# Minibinder variants against an aminoglycoside acetyltransferase

The target was aminoglycoside N(6')-acetyltransferase type 1 from Phycisphaerae.

Target sequence: MNIQPYTPTHRAAWLTMRGALYEEEDLNHLDDEIEEITTTGKINGQPYACLLAIDEDERAIGFIELSLRSTAEECTSSPVVYVEGWYVQPDARQRGVGRALMNAACDWGRERGCTEMGSDTQHFNTLSYKAHLAIGFEDAGLVRHFRRSI

Starting binder sequence: GVSRAMGLLMKLNDDQRDDFFREAAARLGDNREFQAMLREFEEMRERQMSFGLRRLAYREHLKAMAESDDPGLLDAFLEILEAFAARVAAAAR

Here is the predicted structure of the unmutated complex.
Amino acid sequence: MNIQPYTPTHRAAWLTMRGALYEEEDLNHLDDEIEEITTTGKINGQPYACLLAIDEDERAIGFIELSLRSTAEECTSSPVVYVEGWYVQPDARQRGVGRALMNAACDWGRERGCTEMGSDTQHFNTLSYKAHLAIGFEDAGLVRHFRRSI
Amino acid sequence: GVSRAMGLLMKLNDDQRDDFFREAAARLGDNREFQAMLREFEEMRERQMSFGLRRLAYREHLKAMAESDDPGLLDAFLEILEAFAARVAAAAR
């Protein structure tokens, strides 16, 4: 398994996984966002990237979407790398894919001057909560915002 | 419907969303589903929530509009939003 930046070969897989993460039946607006991200490197003016987990058969089995924010809730430094979406295919879970994606996201942030990473989840999402703590995030309060030194 | 409205909302930034909600309140401001969504938007903006959590929250509110006892609420919301988004896109050119 290898973590790499998005390439056009994996557009369809990224779009399908975005649809799965966000429970979307109509993927058109998600694909429009992919077009904006890949042509401008930004979404809504914020630097934005996708890293993909690629298995031994060259299949995309997970992704992490990242932005570069000037400030982030519960973070004290600037800039902050922020996890905007994080997904692993169901048949690839419990194989360290989520951790590998997050480690690569930390590297992406460090290369851009970040010393903190932020993330969030809804407080009732226990699975996401446990996954964040297992990889070194700290619980930062209501609406579960997370931070990690990197 | 829901998917189209969500796509348009996600394409706006928070300043544009604030302007949109202010404009939409002129027609929809007395509706409880609209007010719930406006309150959620204000919270998400204040808490700087992730792109992913914002998407899930908007989807839930838009579904509530579609399922409300006001038939045509989602259609009215979308009509205002489409017109607003078109003006934003035209101004950017």

Every structure and every effect on binding reported here came from computation rather than experiment.

## Variant 1: M49F

Following M49F, the binder was predicted to hold the target about as tightly as the starting design. Met49, in a binder loop, had packed against target Val143. Phe49 did the same and added a backbone hydrogen bond to target Arg69, while binder Leu53 also reached Val143. Either hydrophobic side chain apparently suited this spot. The starting design remained the baseline, the best design so far.

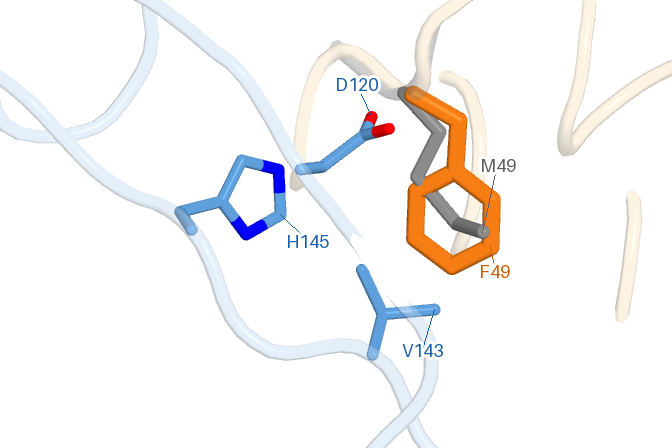
M49F near target Asp120, Val143 and His145, with the old side chain in gray, the new one in orange and target residues in blue. Throughout, dashed lines are the polar contacts of just the one model drawn; the text goes by what most predictions agree on, which may be fewer bonds.

## Variant 2: F51R and R59F

With F51R and R59F, both in binder helix 4, predicted affinity increased. Phe51 had packed on target Ile43 and Glu84, with a backbone hydrogen bond to the latter. Arg51 kept those contacts, packed on target Tyr48 and formed a salt bridge with target Glu33. Arginine can do both jobs because a long aliphatic stem carries its charged tip.

Phe59 gave up the salt bridge from Arg59 to target Glu23 and only grazed Glu23 and Glu24. The contacts pointed toward Arg51 as the source of the gain, but neither mutation was tested alone here. Both entered the baseline.

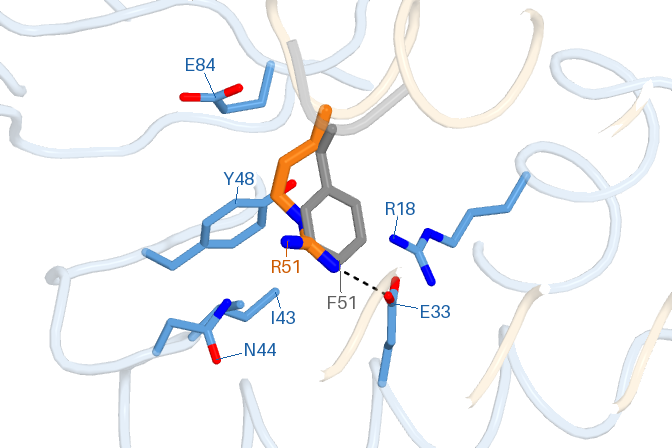
F51R with target Arg18, Glu33, Ile43, Asn44, Tyr48 and Glu84.

## Variant 3: K11R and L56R

The pair K11R and L56R was expected to leave the stability of the complex essentially unchanged. In binder helix 1, Lys11 had only brushed target Glu36 and Asn44, whereas Arg11 formed a salt bridge with Glu36 and a backbone hydrogen bond to Asn44. In helix 4, Arg56 traded the leucine's packing on target Tyr22 for a salt bridge with target Glu23. The lost packing, or the cost of stripping water from charged groups, may have offset the new pairs. Neither mutation was kept.

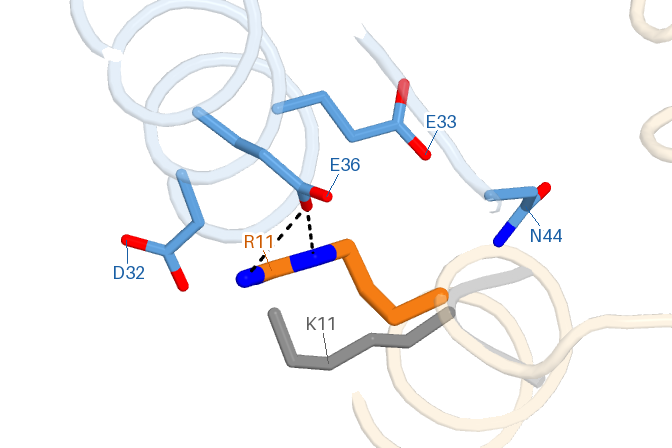
K11R with target Asp32, Glu33, Glu36 and Asn44.

## Variant 4: H61N

In the H61N variant, modelled recognition of the target was poorer. Neither histidine nor asparagine at this position in binder helix 4 made a lasting contact with the target. Binder Ser3 shifted its hydrogen bond from the side chain of target Asp26 to its backbone, but the contacts did not explain the loss. His61 stayed.

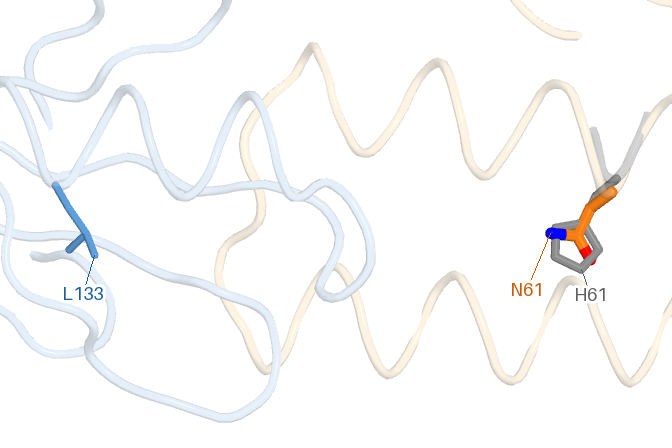
H61N with target Leu133.

## Variant 5: R55H

The computation classed R55H as affinity-enhancing. Arg55, in binder helix 4, had looked well connected: it packed on target Tyr22 and Leu30, hydrogen-bonded to His29 and formed a salt bridge with Glu33. However, it also lay close to the positive charge of target Arg18.

His55, shorter and mostly neutral, still packed on Tyr22 and now both packed on and hydrogen-bonded to target Glu24. Relief of the repulsion plausibly outweighed the lost salt bridge, especially as binder Arg51 already paired with Glu33. R55H joined the baseline.

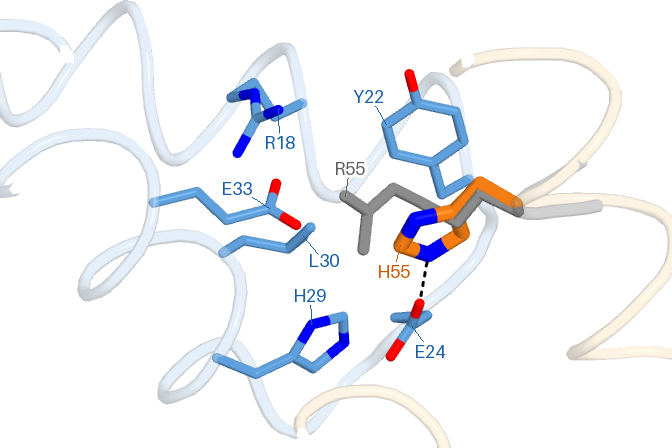
R55H with target Arg18, Tyr22, Glu24, His29, Leu30 and Glu33.

## Variant 6: Q48T

After Q48T, the binder was predicted to bind less tightly. Gln48, in the loop following binder helix 3, had hydrogen-bonded to target Arg69, Thr71 and Glu73 and packed on Ala72. Thr48 retained contact with Ala72 and Glu73 and gained target Tyr82 and His145, but lost the bonds to Arg69 and Thr71. Glutamine's longer reach, with an amide that both donates and accepts hydrogen bonds, probably suited this target loop better. Gln48 was retained.

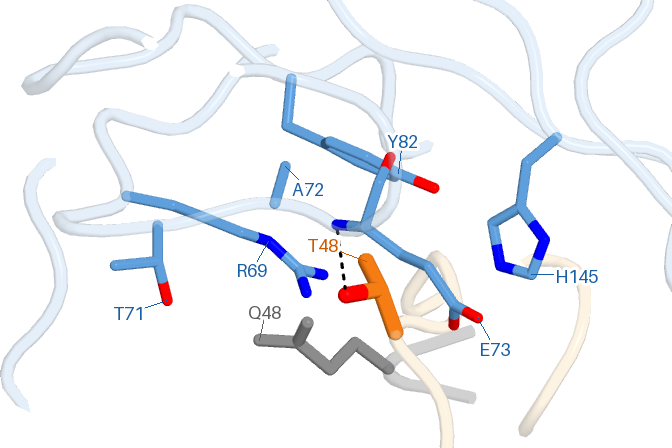
Q48T with target Arg69, Thr71, Ala72, Glu73, Tyr82 and His145.

## Variant 7: R47K and R51E

With R47K and R51E together, predicted affinity fell far below the baseline. No reliable bound arrangement emerged, so the new contacts were unknown. Arg47, in binder helix 3, had packed on target Val143 and made a backbone hydrogen bond to His145. Arg51 had sat beside target Glu33 and Glu84, where a glutamate would probably be repelled. The lysine preserved the charge at position 47, but its share of the loss could not be separated out. Both mutations were discarded.

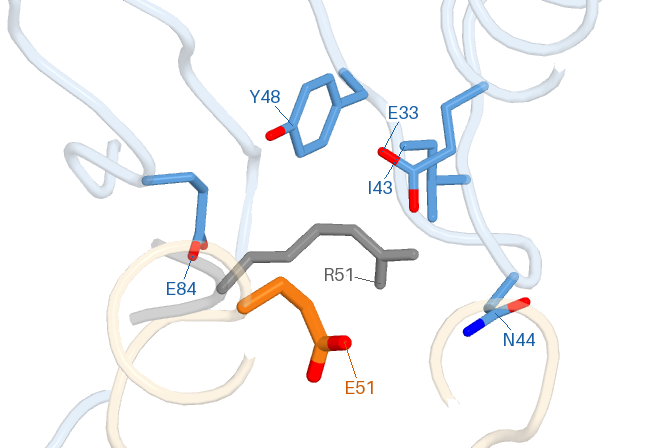
R51E laid onto the baseline's pose, with target Glu33, Ile43, Asn44, Tyr48 and Glu84.

## Variant 8: M10F

M10F was expected to weaken the complex. Met10, in binder helix 1, had only skimmed target Glu33 and Asn44, and Phe10 did no more, although binder His55 gained a hydrogen bond to Glu33. A rigid ring may have fitted this polar edge less well than flexible methionine, but the contacts offered no clear cause. The baseline kept Met10.

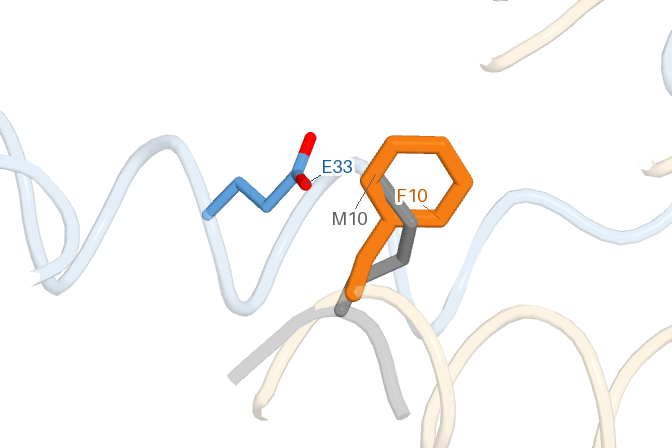
M10F with target Glu33.

## Variant 9: M6A

In the M6A variant, computed recognition of the target was much poorer. Met6, in binder helix 1, had packed against target His29. Ala6 lost that contact and scarcely reached target Glu24. Binder His55 now packed on His29 and Ser3 hydrogen-bonded to Glu24, evidently without compensating. The result suggested that position 6 needed a side chain long enough to engage the target, and the alanine was dropped.

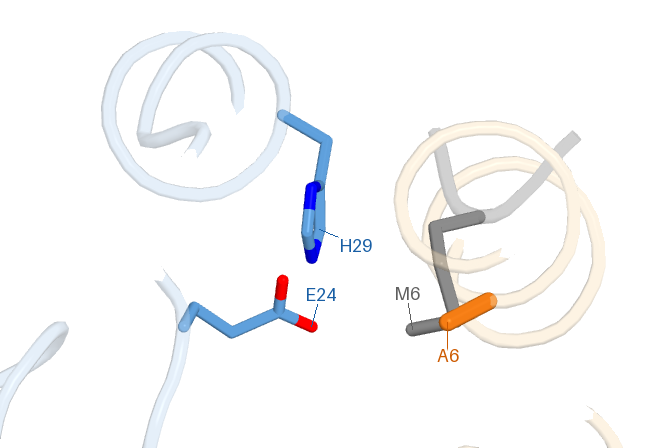
M6A with target Glu24 and His29.

## Variant 10: R47W

R47W was classed as strongly affinity-reducing in the prediction. The baseline's Arg47 had lain against target Val143, with its backbone bonded to His145, but the tryptophan variant could not be placed on the target with confidence. A bulky, uncharged indole may have been hard to accommodate beside that strand and the nearby acidic target Glu73. Arg47 stayed.

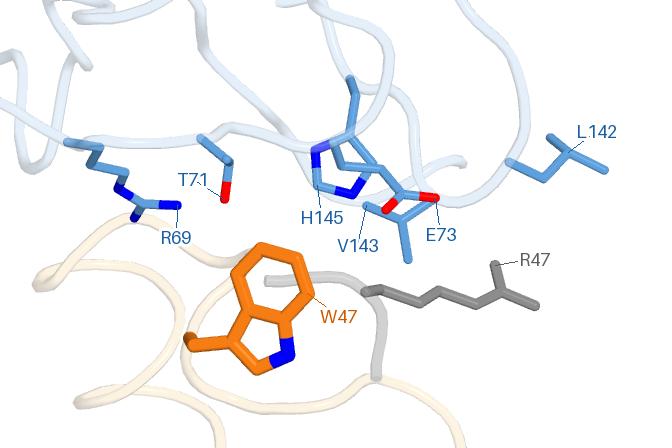
R47W laid onto the baseline's pose, with target Arg69, Thr71, Glu73, Leu142, Val143 and His145.

## Variant 11: R51S

Following R51S, the binder was predicted to bind far less tightly, and the model found no dependable pose. Serine is too short to reproduce the packing of binder Arg51 on target Ile43, Tyr48 and Glu84, and has no charge to pair with Glu33. Since uncharged phenylalanine had supported a complex in the starting design, side-chain bulk probably mattered here as well as charge. The mutation was not kept.

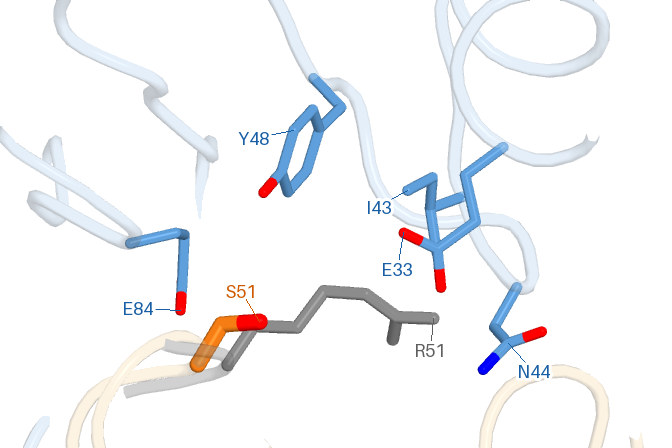
R51S laid onto the baseline's pose, with target Glu33, Ile43, Asn44, Tyr48 and Glu84.

## Variant 12: R47Y

With R47Y, predicted affinity decreased sharply. Again no trustworthy complex was obtained, leaving it unclear what became of the binder's contacts with target Val143 and His145. Tyrosine is smaller than tryptophan and carries a hydroxyl, yet it also fared badly. This supported the inference that the site preferred arginine's flexible, charged side chain to an aromatic ring. The baseline was unchanged.

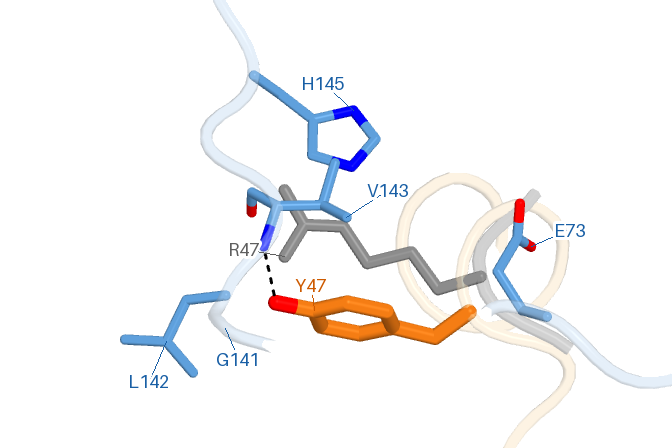
R47Y with target Glu73, Gly141, Leu142, Val143 and His145.

## Variant 13: M6R

M6R was expected to strengthen the complex. In place of the methionine's packing on target His29, Arg6 packed on target Glu24, formed a salt bridge with it and hydrogen-bonded to the backbone of Tyr22 and Glu23. A guanidinium group can donate hydrogen bonds in several directions, which probably suited this acidic loop and its backbone carbonyls. Nearby, binder His55 switched its hydrogen bond from Glu24 to target Glu33, and Leu56 gained packing on Glu23. M6R entered the baseline.

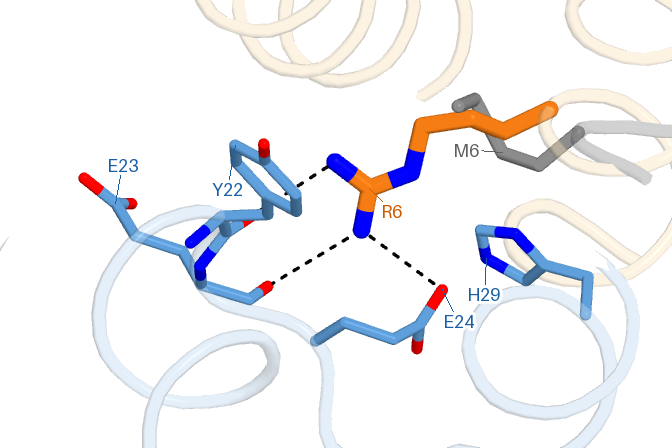
M6R with target Tyr22, Glu23, Glu24 and His29.

## Variant 14: M49F

When M49F was tried on the updated baseline, modelled recognition of the target stayed about the same. Binder Met49 now lay only at the fringe of target Arg69, Asp120 and Val143. Phe49 packed on Val143 and made a backbone hydrogen bond to Arg69, as it had earlier. Those contacts again brought no clear advantage, so Met49 remained.

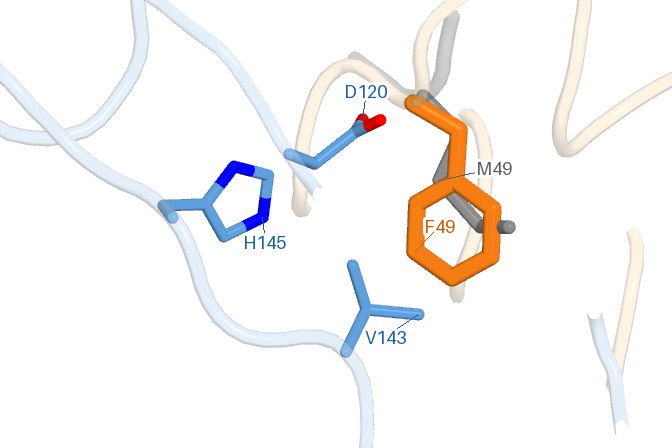
M49F with target Asp120, Val143 and His145.

## Variant 15: L53R

The computed classification of L53R was roughly affinity-neutral. Leu53, in binder helix 4, had packed on target Asp120, Thr121 and Gln122. Arg53 touched these and His123 only lightly, without forming a salt bridge to Asp120. Binder Met49 gained packing on Asp120 and, along with Arg47, on target His145, which may have made up the difference. Leu53 was retained.

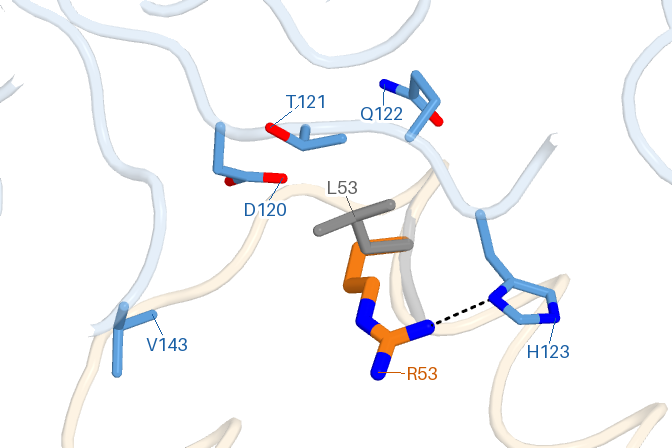
L53R with target Asp120, Thr121, Gln122, His123 and Val143.

## Variant 16: R6L and R47S

Following R6L and R47S, the binder was predicted to bind much less tightly. Leu6 packed on target His29, as methionine once had, but lost the arginine's bonds to target Tyr22, Glu23 and Glu24. In this baseline, binder Arg47 had formed a salt bridge with target Glu73 and a hydrogen bond to the backbone of Leu142. Ser47 lost both, keeping only the backbone bond to target His145. Each mutation removed a charge pair, so either or both could have caused the decline. Neither was carried forward.

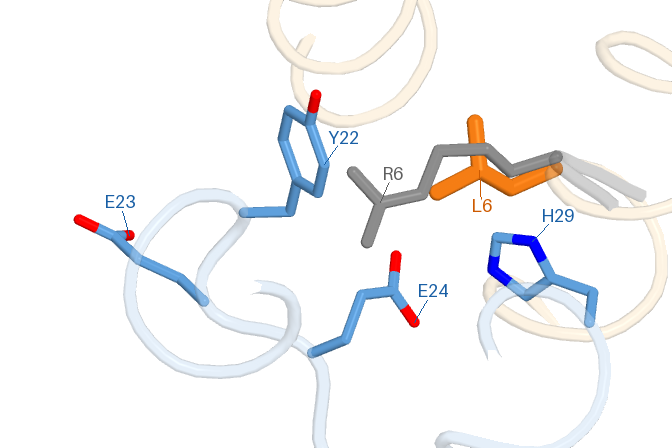
R6L with target Tyr22, Glu23, Glu24 and His29.

## Variant 17: F59R

With F59R, predicted affinity approximately matched the baseline. Binder Phe59 had packed on target Glu23. Arg59, the original residue, kept that packing and added a salt bridge and a hydrogen bond to the Glu23 backbone. These bonds may have been worth little in competition with water. The tie also hinted that F51R had driven the gain in variant 2, although the background had since changed. Phe59 stayed.

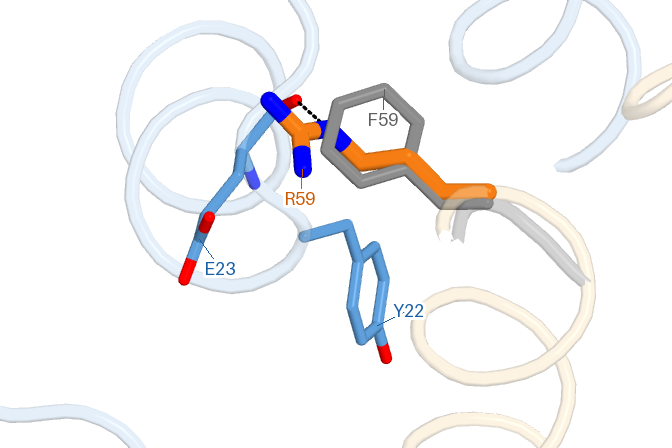
F59R with target Tyr22 and Glu23.

## The resulting design

The best design was variant 13, carrying M6R, F51R, R55H and R59F. It was predicted to bind far better than the starting design, with a confidently modelled interface.

Final binder sequence: GVSRARGLLMKLNDDQRDDFFREAAARLGDNREFQAMLREFEEMRERQMSRGLRHLAYFEHLKAMAESDDPGLLDAFLEILEAFAARVAAAAR

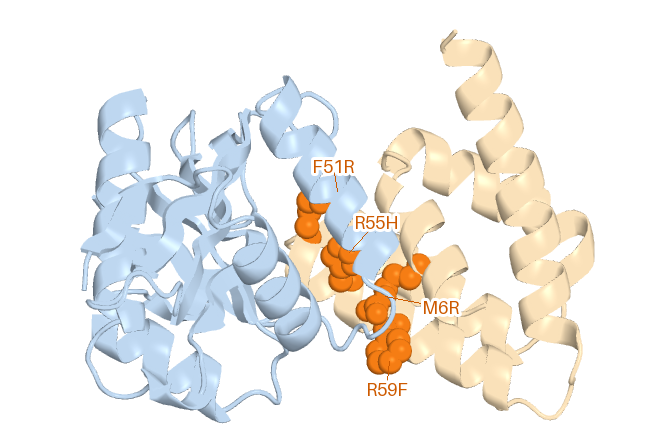
The final complex, with the target in pale blue, the binder in pale orange and side chains that differ from the start as orange spheres.

## What this target wants from a binder

The predictions favored arginine at three binder positions, each facing an acidic target residue. Arg6 engaged Glu24 and the adjoining backbone, Arg47 reached Glu73 and the backbone of Leu142, and Arg51 paired with Glu33 while packing on Ile43, Tyr48 and Glu84. At binder position 55, near target Arg18, they favored histidine over another positive charge.

Binder Gln48 was preferred to threonine against the target's Arg69 to Glu73 stretch. Binder Ser50 and Gly52 hydrogen-bonded to target Asp120 and Glu84 respectively, though neither was varied. Binder Leu53 and Leu56 supplied packing, while positions 49, 53 and 59 tolerated the alternatives tried.

The predictions argued against small side chains at binder positions 6 and 51, aromatic rings at 10 and 47, asparagine at 61 and, probably, negative charge at 51. Extra salt bridges from positions 11, 56 and 59 brought no evident gain. Positive charge appeared most useful where the same side chain also packed against the target and no like charge stood nearby.